Mutating a helical minibinder against a cyanobacterial cupin

The surface covered by this binder was a largely hydrophobic stretch of β-strands, edged by loops, on a cupin from Cyanobacteriota. The binder was a 69-residue minibinder with three helices. All structures and outcomes here were computed, and any verdict on binding reflects a predicted interface that no experiment has checked.

Target sequence: MSERCLFRFGFIWIRQMSLLPGEATPWHYDLCHRITVVLQGHTLAIEYDDRMPTKNVTYKPVQIDWDKPSAHLHRAVNSSSEFYEELTIFFLDRPGLNPQPR

Starting binder: MSKEGEEMVETNVEILLQFLNKKQVKQLRKRVKELEKKVKKDLPKSKDAKESAFLFIIALKRLIKKLSQ

The predicted pose of the binder on its target:
């Protein structure tokens, strides 16, 4: 995973993230609501640390989503042969909060 | 939220929009109302996160309209 902080102020953090084919995010939780804007790529596999089945997600071009917090430890895998890139806007409950702890 | 807080949220939206080409901005414009509906259906519990999300949506709508002329 490649990750770049674009802006962080107060209760908002904007991040650019990308995954090469076969790359995965770290295993993490999502503590915060967030907007996700898919810039490139079409497919992610969401893997869970528990007994939940892998969730395969396919995105339409220029997809924008509103995602709620998740109590499940998980990771996103670029299961495709294409580059994946997104922007993520995290809405923090307090300044300095890590929205994606491990 | 203060006037300074509103200006900072607007800066966040400007940064987001710099990463989008004209086609992507056009697609985002078509989806902003649906995004707003989703946000209203599933609000952050924290007062500050909720307020920030609403201000972000308001700023997003305004700046997209400005760029669309």
């Amino acid at each position: 995973m490649s990750e770049r902080c674009l802006f962080r102020f107060g209760f908002i953090w904007i991040r650019q993230m990308s995954l090469l084919p076969g790359e995965a995010t770290p295993w993490h939780y999502d503590l915060c609501h967030r907007i996700t804007v898919v810039l490139q790529g079409h497919t992610l596999a969401i893997e869970y640390d528990d007994r939940m089945p892998t969730k395969n997600v396919t995105y339409k071009p220029v997809q924008i989503d509103w995602d709620k917090p998740s109590a499940h430890l998980h990771r996103a895998v670029n299961s495709s042969s294409e580059f994946y890139e997104e922007l993520t806007i995290f809405f923090l409950d307090r300044p300095g909060l890590n929205p994606q702890p491990r | 939220m203060s006037k300074e807080g509103e200006e900072m949220v607007e800066t966040n939206v400007e940064i987001l929009l710099q990463f989008l080409n004209k086609k992507q901005v056009k697609q985002l414009r078509k989806r902003v109302k649906e995004l707003e509906k989703k946000v209203k259906k599933d609000l952050p519990k924290s007062k500050d996160a909720k307020e920030s999300a609403f201000l972000f949506i308001i700023a997003l709508k305004r700046l997209i309209k400005k760029l669309s002329q």

In the starting model, helix 1 lay against target L6, F7, F9, I12, I14 and L87. Helix 2 ran along target V62, I64 and W66, the following loop reached target H33, and helix 3 covered target F11, I35, I89 and F91. Each design was made from, and compared with, the best one so far, called the working design. Mutations always refer to the binder.

1. Q24F and A53F added aromatic rings in helices 2 and 3, where Q24 had touched target V62 and A53 had sat against target F91. The pair was expected to hurt binding badly. No reliable pose emerged, so there were no new contacts to inspect. A ring may have been too large for the alanine's space, though the two mutations could not be separated. The starting binder remained the working design.

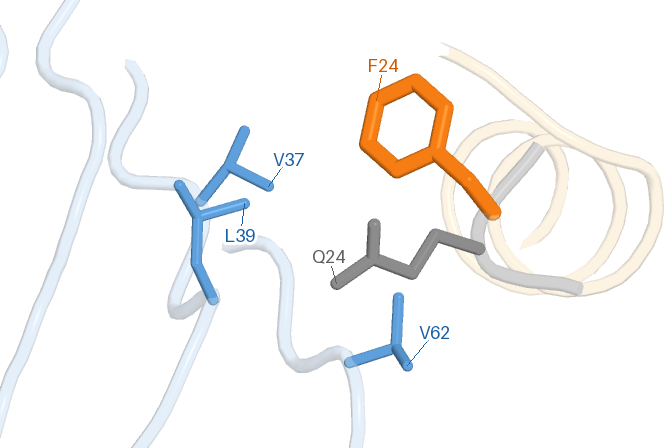
Q24F laid onto the earlier pose near target V37, L39 and V62, with the old side chain in gray, the new one in orange and target residues in blue. Only one of the repeated predictions is pictured each time, with dashes for its possible hydrogen bonds; a bond that most other predictions lack is treated as absent in the text.

2. R31K and L35Y both fell in helix 2. R31 had hydrogen-bonded to the backbone of target P61 and V62 and leaned on target I64, while binder L35 had packed against target I35, I64 and W66. The prediction was that this would hurt severely, and it was dropped. The binder could not be placed with confidence. Lysine keeps the charge but lacks arginine's flat, hydrogen-bonding guanidinium group, and tyrosine may have crowded a site that suited leucine.

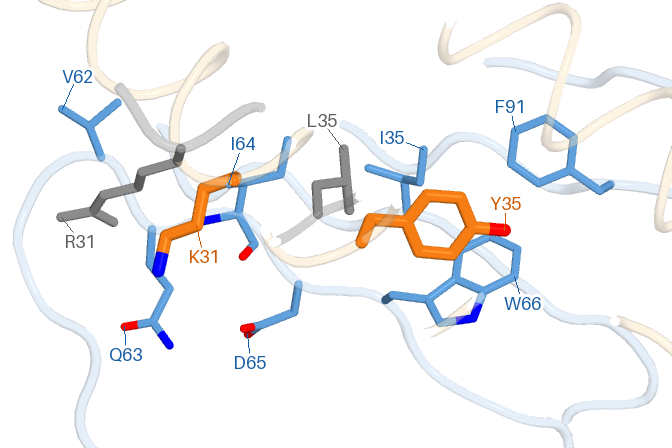
L35Y and R31K laid onto the earlier pose, with target I35, V62, I64 and W66 among the residues drawn.

3. L20A shortened a loop residue that had only grazed target L39, while K38E and V39L changed two helix 2 residues resting on target W66. This design was also expected to hurt a great deal and was discarded. It gave no dependable pose. Lysine can lay its chain along a tryptophan ring, so a shorter, negative glutamate was one plausible cause.

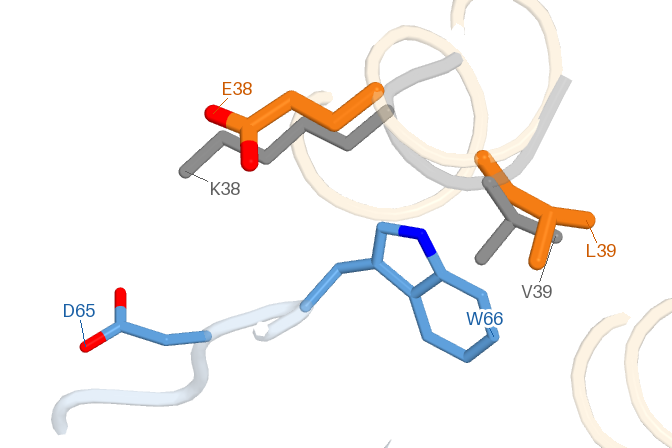
K38E and V39L beside target D65 and W66.

4. R31A, K38Q and D42E came next. R31 had held the target backbone at P61 and V62, K38 had lain on target W66, and D42 had hydrogen-bonded to target H33 and, through a backbone contact, to W66. Together they were expected to hurt heavily, and none was kept. The binder shifted, and all three positions lost steady contact with the target. Disturbing several anchors along one edge probably let it slip.

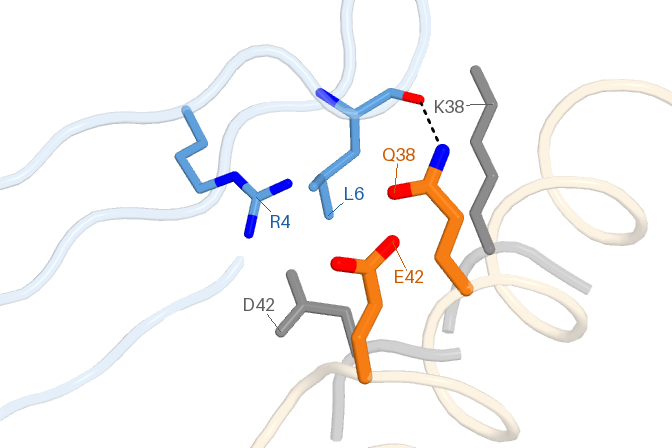
D42E and K38Q with the old binder laid onto the new pose, near target R4 and L6.

5. T11A trimmed a helix 1 residue packed against target F7, and L43D put a charge on a loop residue that had just brushed target H33. This combination was expected to help, and it became the working design. A11 still touched target F7, whereas D43 had no steady partner. Elsewhere, binder D42 gained a hydrogen bond to target W66, and binder M8 reached target I12 as binder V9 and N12 left it. Alanine favors helices and may have let helix 1 settle differently, but neither mutation was tested alone.

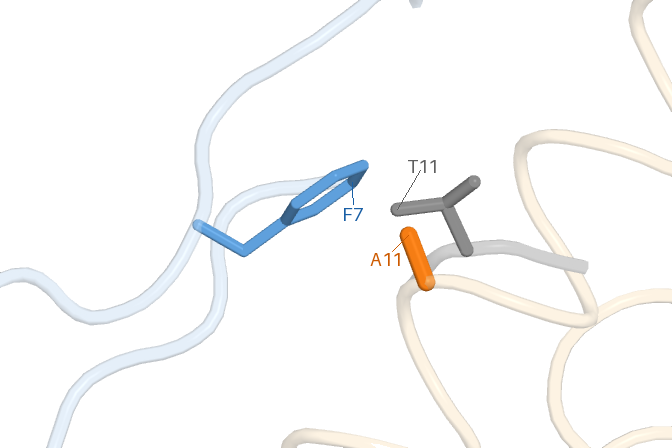
T11A next to target F7.

6. F19Y added a hydroxyl to a helix 1 ring nestled among target L6, Q16, L39 and L87. R31A removed the side chain that had spanned target K60, V62 and I64 and bonded to the nearby backbone. The result was expected to hurt considerably, so the working design stood. Y19 kept its packing and added hydrogen bonds to target R4 and E85, but A31 scarcely reached target I64. Losing the arginine's grip seemed the likelier cause, and the new bonds did not rescue the design.

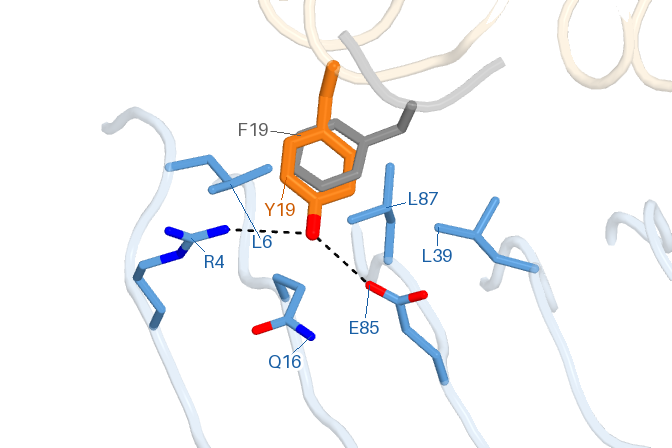
F19Y among target R4, L6, Q16, L39, E85 and L87.

7. A53V and F54I were neighbors in helix 3. A53 had touched target W66 and F91, and F54 had made no lasting target contact. Little change in binding was expected, and the pair was not carried forward. V53 packed on target I35 and W66, while I54 stayed out of the interface. There seemed to be room for a small branched residue at position 53, although it merely traded one partner for another here.

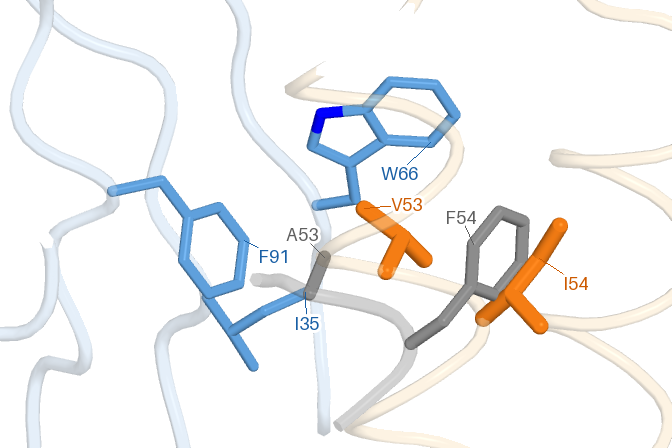
A53V and F54I with target I35, W66 and F91.

8. L20K replaced a leucine lying on target L39, and F56L shrank the helix 3 ring that had covered target I14, I35 and I89. These were expected to hurt sharply and were rejected. The model settled on no trustworthy pose. A charge beside a greasy patch could explain that, as could a leucine too small to bridge the target's isoleucines.

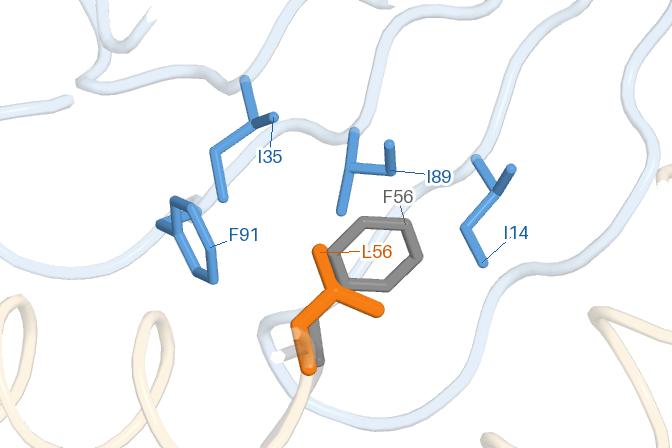
F56L near target I14, I35, I89 and F91.

9. F19T, D48E and F56K changed the ring by target L6, Q16, L39 and L87, the aspartate against target F11, and the ring over target I14, I35 and I89. A large predicted loss marked this set as likely to hurt, and it went no further. Again the binder's placement was uncertain. Swapping two well-packed phenylalanines for polar or charged residues probably mattered more than lengthening the acid.

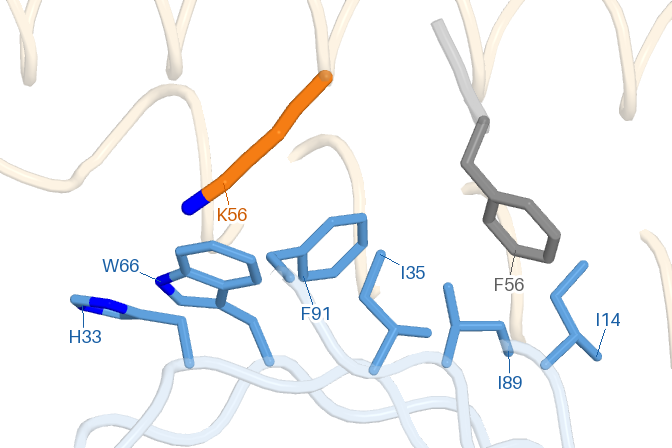
F56K laid onto the earlier pose among target I14, H33, I35, W66, I89 and F91.

10. F19V, L20F and D42Q were combined. F19 had filled its site around target L6 and L87, L20 had touched target L39, and D42 had hydrogen-bonded to target H33 and W66. The trio was expected to hurt substantially, leaving the working design unchanged. V19 retained only target L39, and Q42 kept the bond to target W66 but lost H33. F20, in contrast, spread over target V37, L39 and V62. The losses at positions 19 and 42 may have outweighed anything that ring offered.

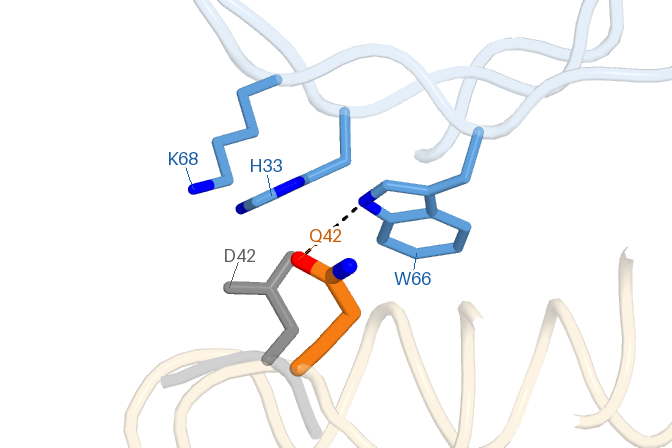
D42Q with target H33, W66 and K68.

11. R31A and K38Q were paired, this time with D42 intact. R31 had bonded to the backbone of target P61 and V62, and K38 had rested on target W66. Once more the mutations were expected to hurt badly and were set aside. Q38 still packed on target W66, but A31 kept only target I64. Every design containing R31A had fared poorly, which pointed to the missing backbone bonds, though it was never tried alone.

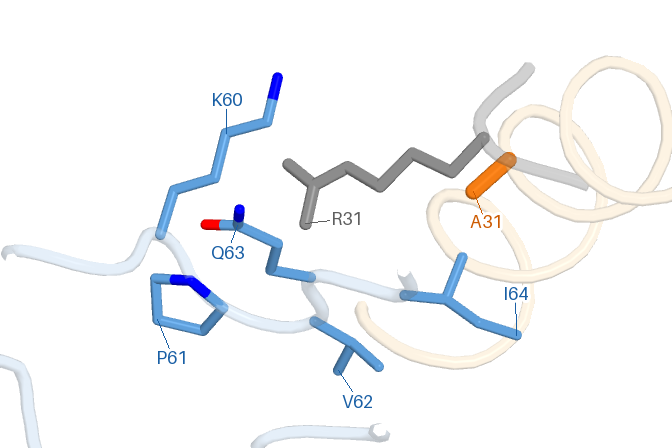
R31A beside the target stretch from K60 to I64.

12. R31H altered that same backbone-binding residue, alongside V39L at target W66 and D48Y at target F11. No real difference was expected, so the working design was retained. H31 hydrogen-bonded to the backbone of target P61 and packed on target K60 and Q63. Binder L39 and Y48 kept their predecessors' partners. Histidine, flat and able to donate a hydrogen bond, apparently did enough of arginine's job. The tolerance of V39L also made it a less likely culprit in design 3.

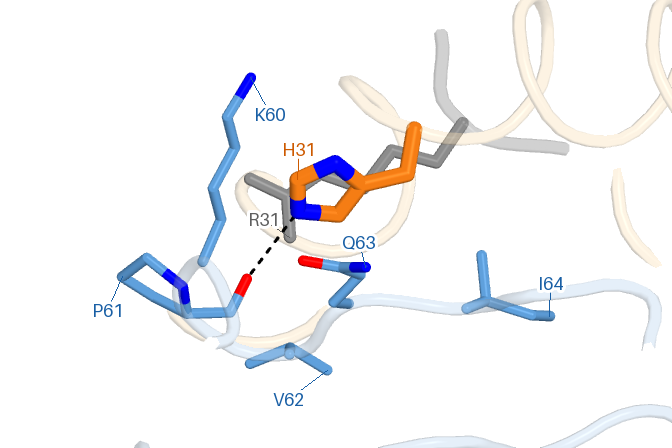
R31H with target K60, P61, V62, Q63 and I64.

13. F19M, L20V and Q24Y changed the residues on the target L6/L87 site, target L39 and target V62, respectively. Binding was expected to stay about level, and these were not adopted. M19 preserved the phenylalanine's contacts, V20 barely reached target L39, and Y24 lay on target P61 and V62. A long hydrophobic chain seemed able to fill the site that valine could not. Since position 24 accepted a ring, A53F became the stronger suspect in design 1.

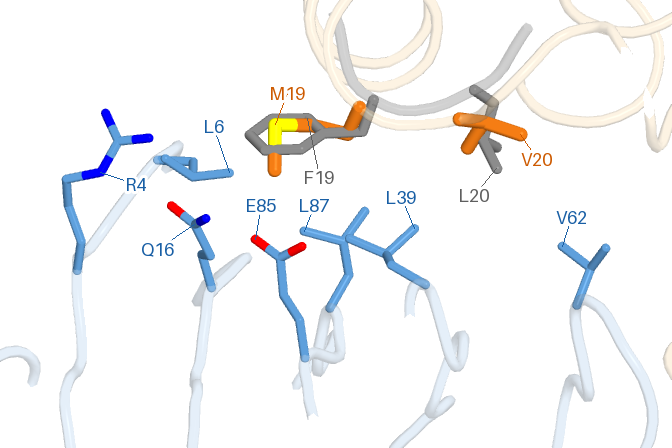
F19M and L20V near target L6, Q16, L39, V62 and L87.

14. L20F enlarged the residue on target L39, D43L restored leucine where aspartate had lacked a steady contact, and A53V enlarged the residue by target W66 and F91. The three were expected to help and formed the new working design. F20 packed on target V37, V53 touched target W66 and F91, and L43 only skimmed target H33. Binder P44 gained contact with target H33, and binder D42 now bonded to target W66 through a backbone contact. Fuller hydrophobic packing was a reasonable explanation, but no single mutation could claim it, as L20F and A53V had each appeared earlier without a gain.

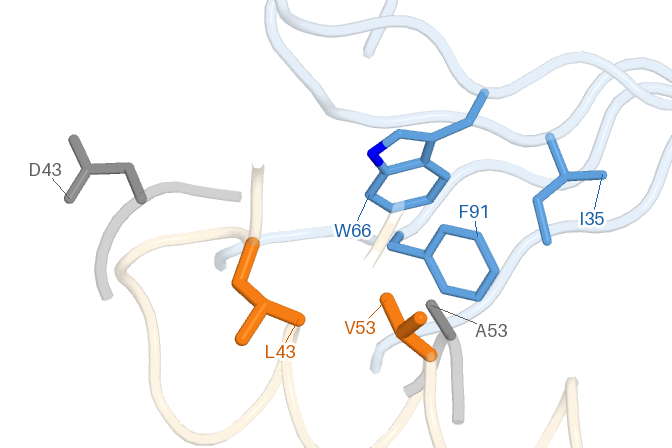
A53V and D43L with target I35, W66 and F91.

15. F20M replaced the ring on target V37, and P44D replaced the loop proline packed against target H33 and W66. They were expected to hurt markedly, and neither was taken up. M20 touched target L39 instead, D44 had no stable contact, and binder D42 lost its hydrogen bond to target H33. Proline may have both supplied packing and held the loop in shape, although a cost from F20M could not be excluded.

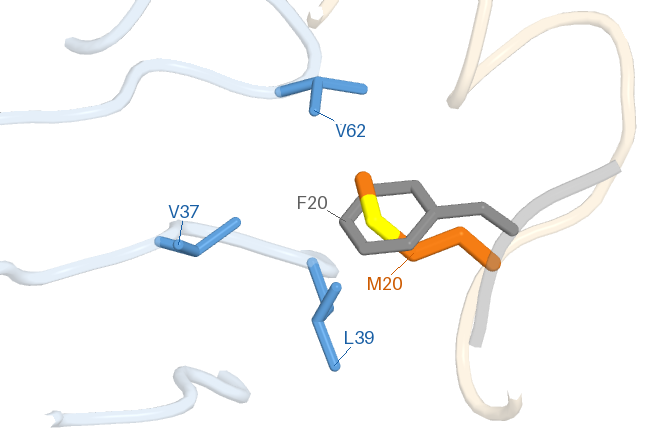
F20M near target V37, L39 and V62.

16. E4K reversed a helix 1 charge that had no steady target contact, and P44T replaced the proline on target H33 and W66. This too was expected to hurt greatly, and the working design stayed. Neither new residue held on to the target. Binder K45 picked up target W66 and K68, but binder L35 lost target I35, I64 and W66. With position 4 outside the interface, the loss of proline was the more probable source of this rearrangement.

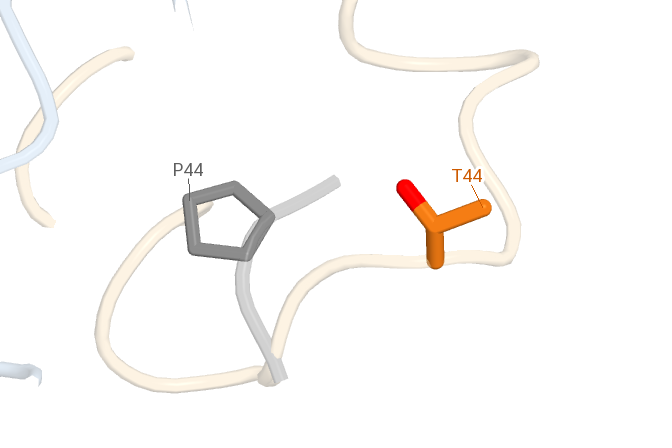
P44T with the old binder laid onto the new pose, where no target residue is close enough to be drawn.

The best design overall was design 14. It differed from the start by T11A, L20F and A53V, with position 43 back to leucine. It had a confidently modelled interface and was predicted to bind far better than the starting binder.

Final binder: MSKEGEEMVEANVEILLQFFNKKQVKQLRKRVKELEKKVKKDLPKSKDAKESVFLFIIALKRLIKKLSQ

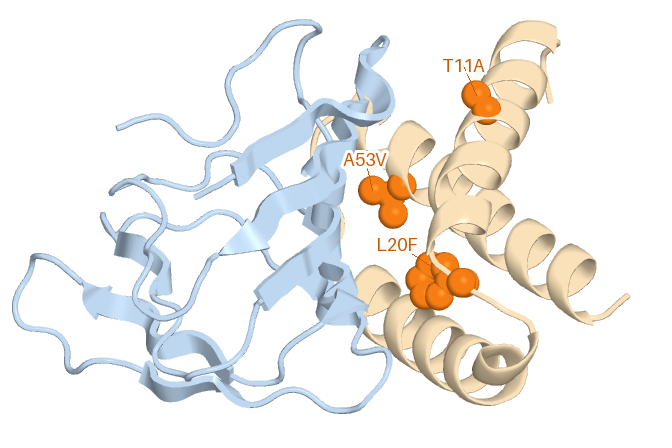
The whole final complex, with the target in pale blue, the binder in pale orange and side chains that differ from the start as orange spheres.

The predictions favored broad hydrophobic coverage of the target's strands, tied down by polar contacts at the edge. Binder position 19 suited a large nonpolar residue, phenylalanine or methionine, against target L6 and L87. Phenylalanine at binder 56 covered the target's isoleucines and F91, and leucine at binder 35 sat among target I35, I64 and W66. Binder 31 did best with arginine or histidine bonding to the target backbone around P61, while binder D42 and P44 held the loop against target H33 and W66. The best design also had alanine at 11, phenylalanine at 20 and valine at 53, though their separate contributions were unresolved.

The predictions argued against short residues at binder 19 or 31, lysine at 31, leucine or lysine at 56, bulky rings at 35 or 53, and replacing binder D42 or P44. Because every design changed several positions, those warnings remained inferences, best supported where different designs pointed to the same position.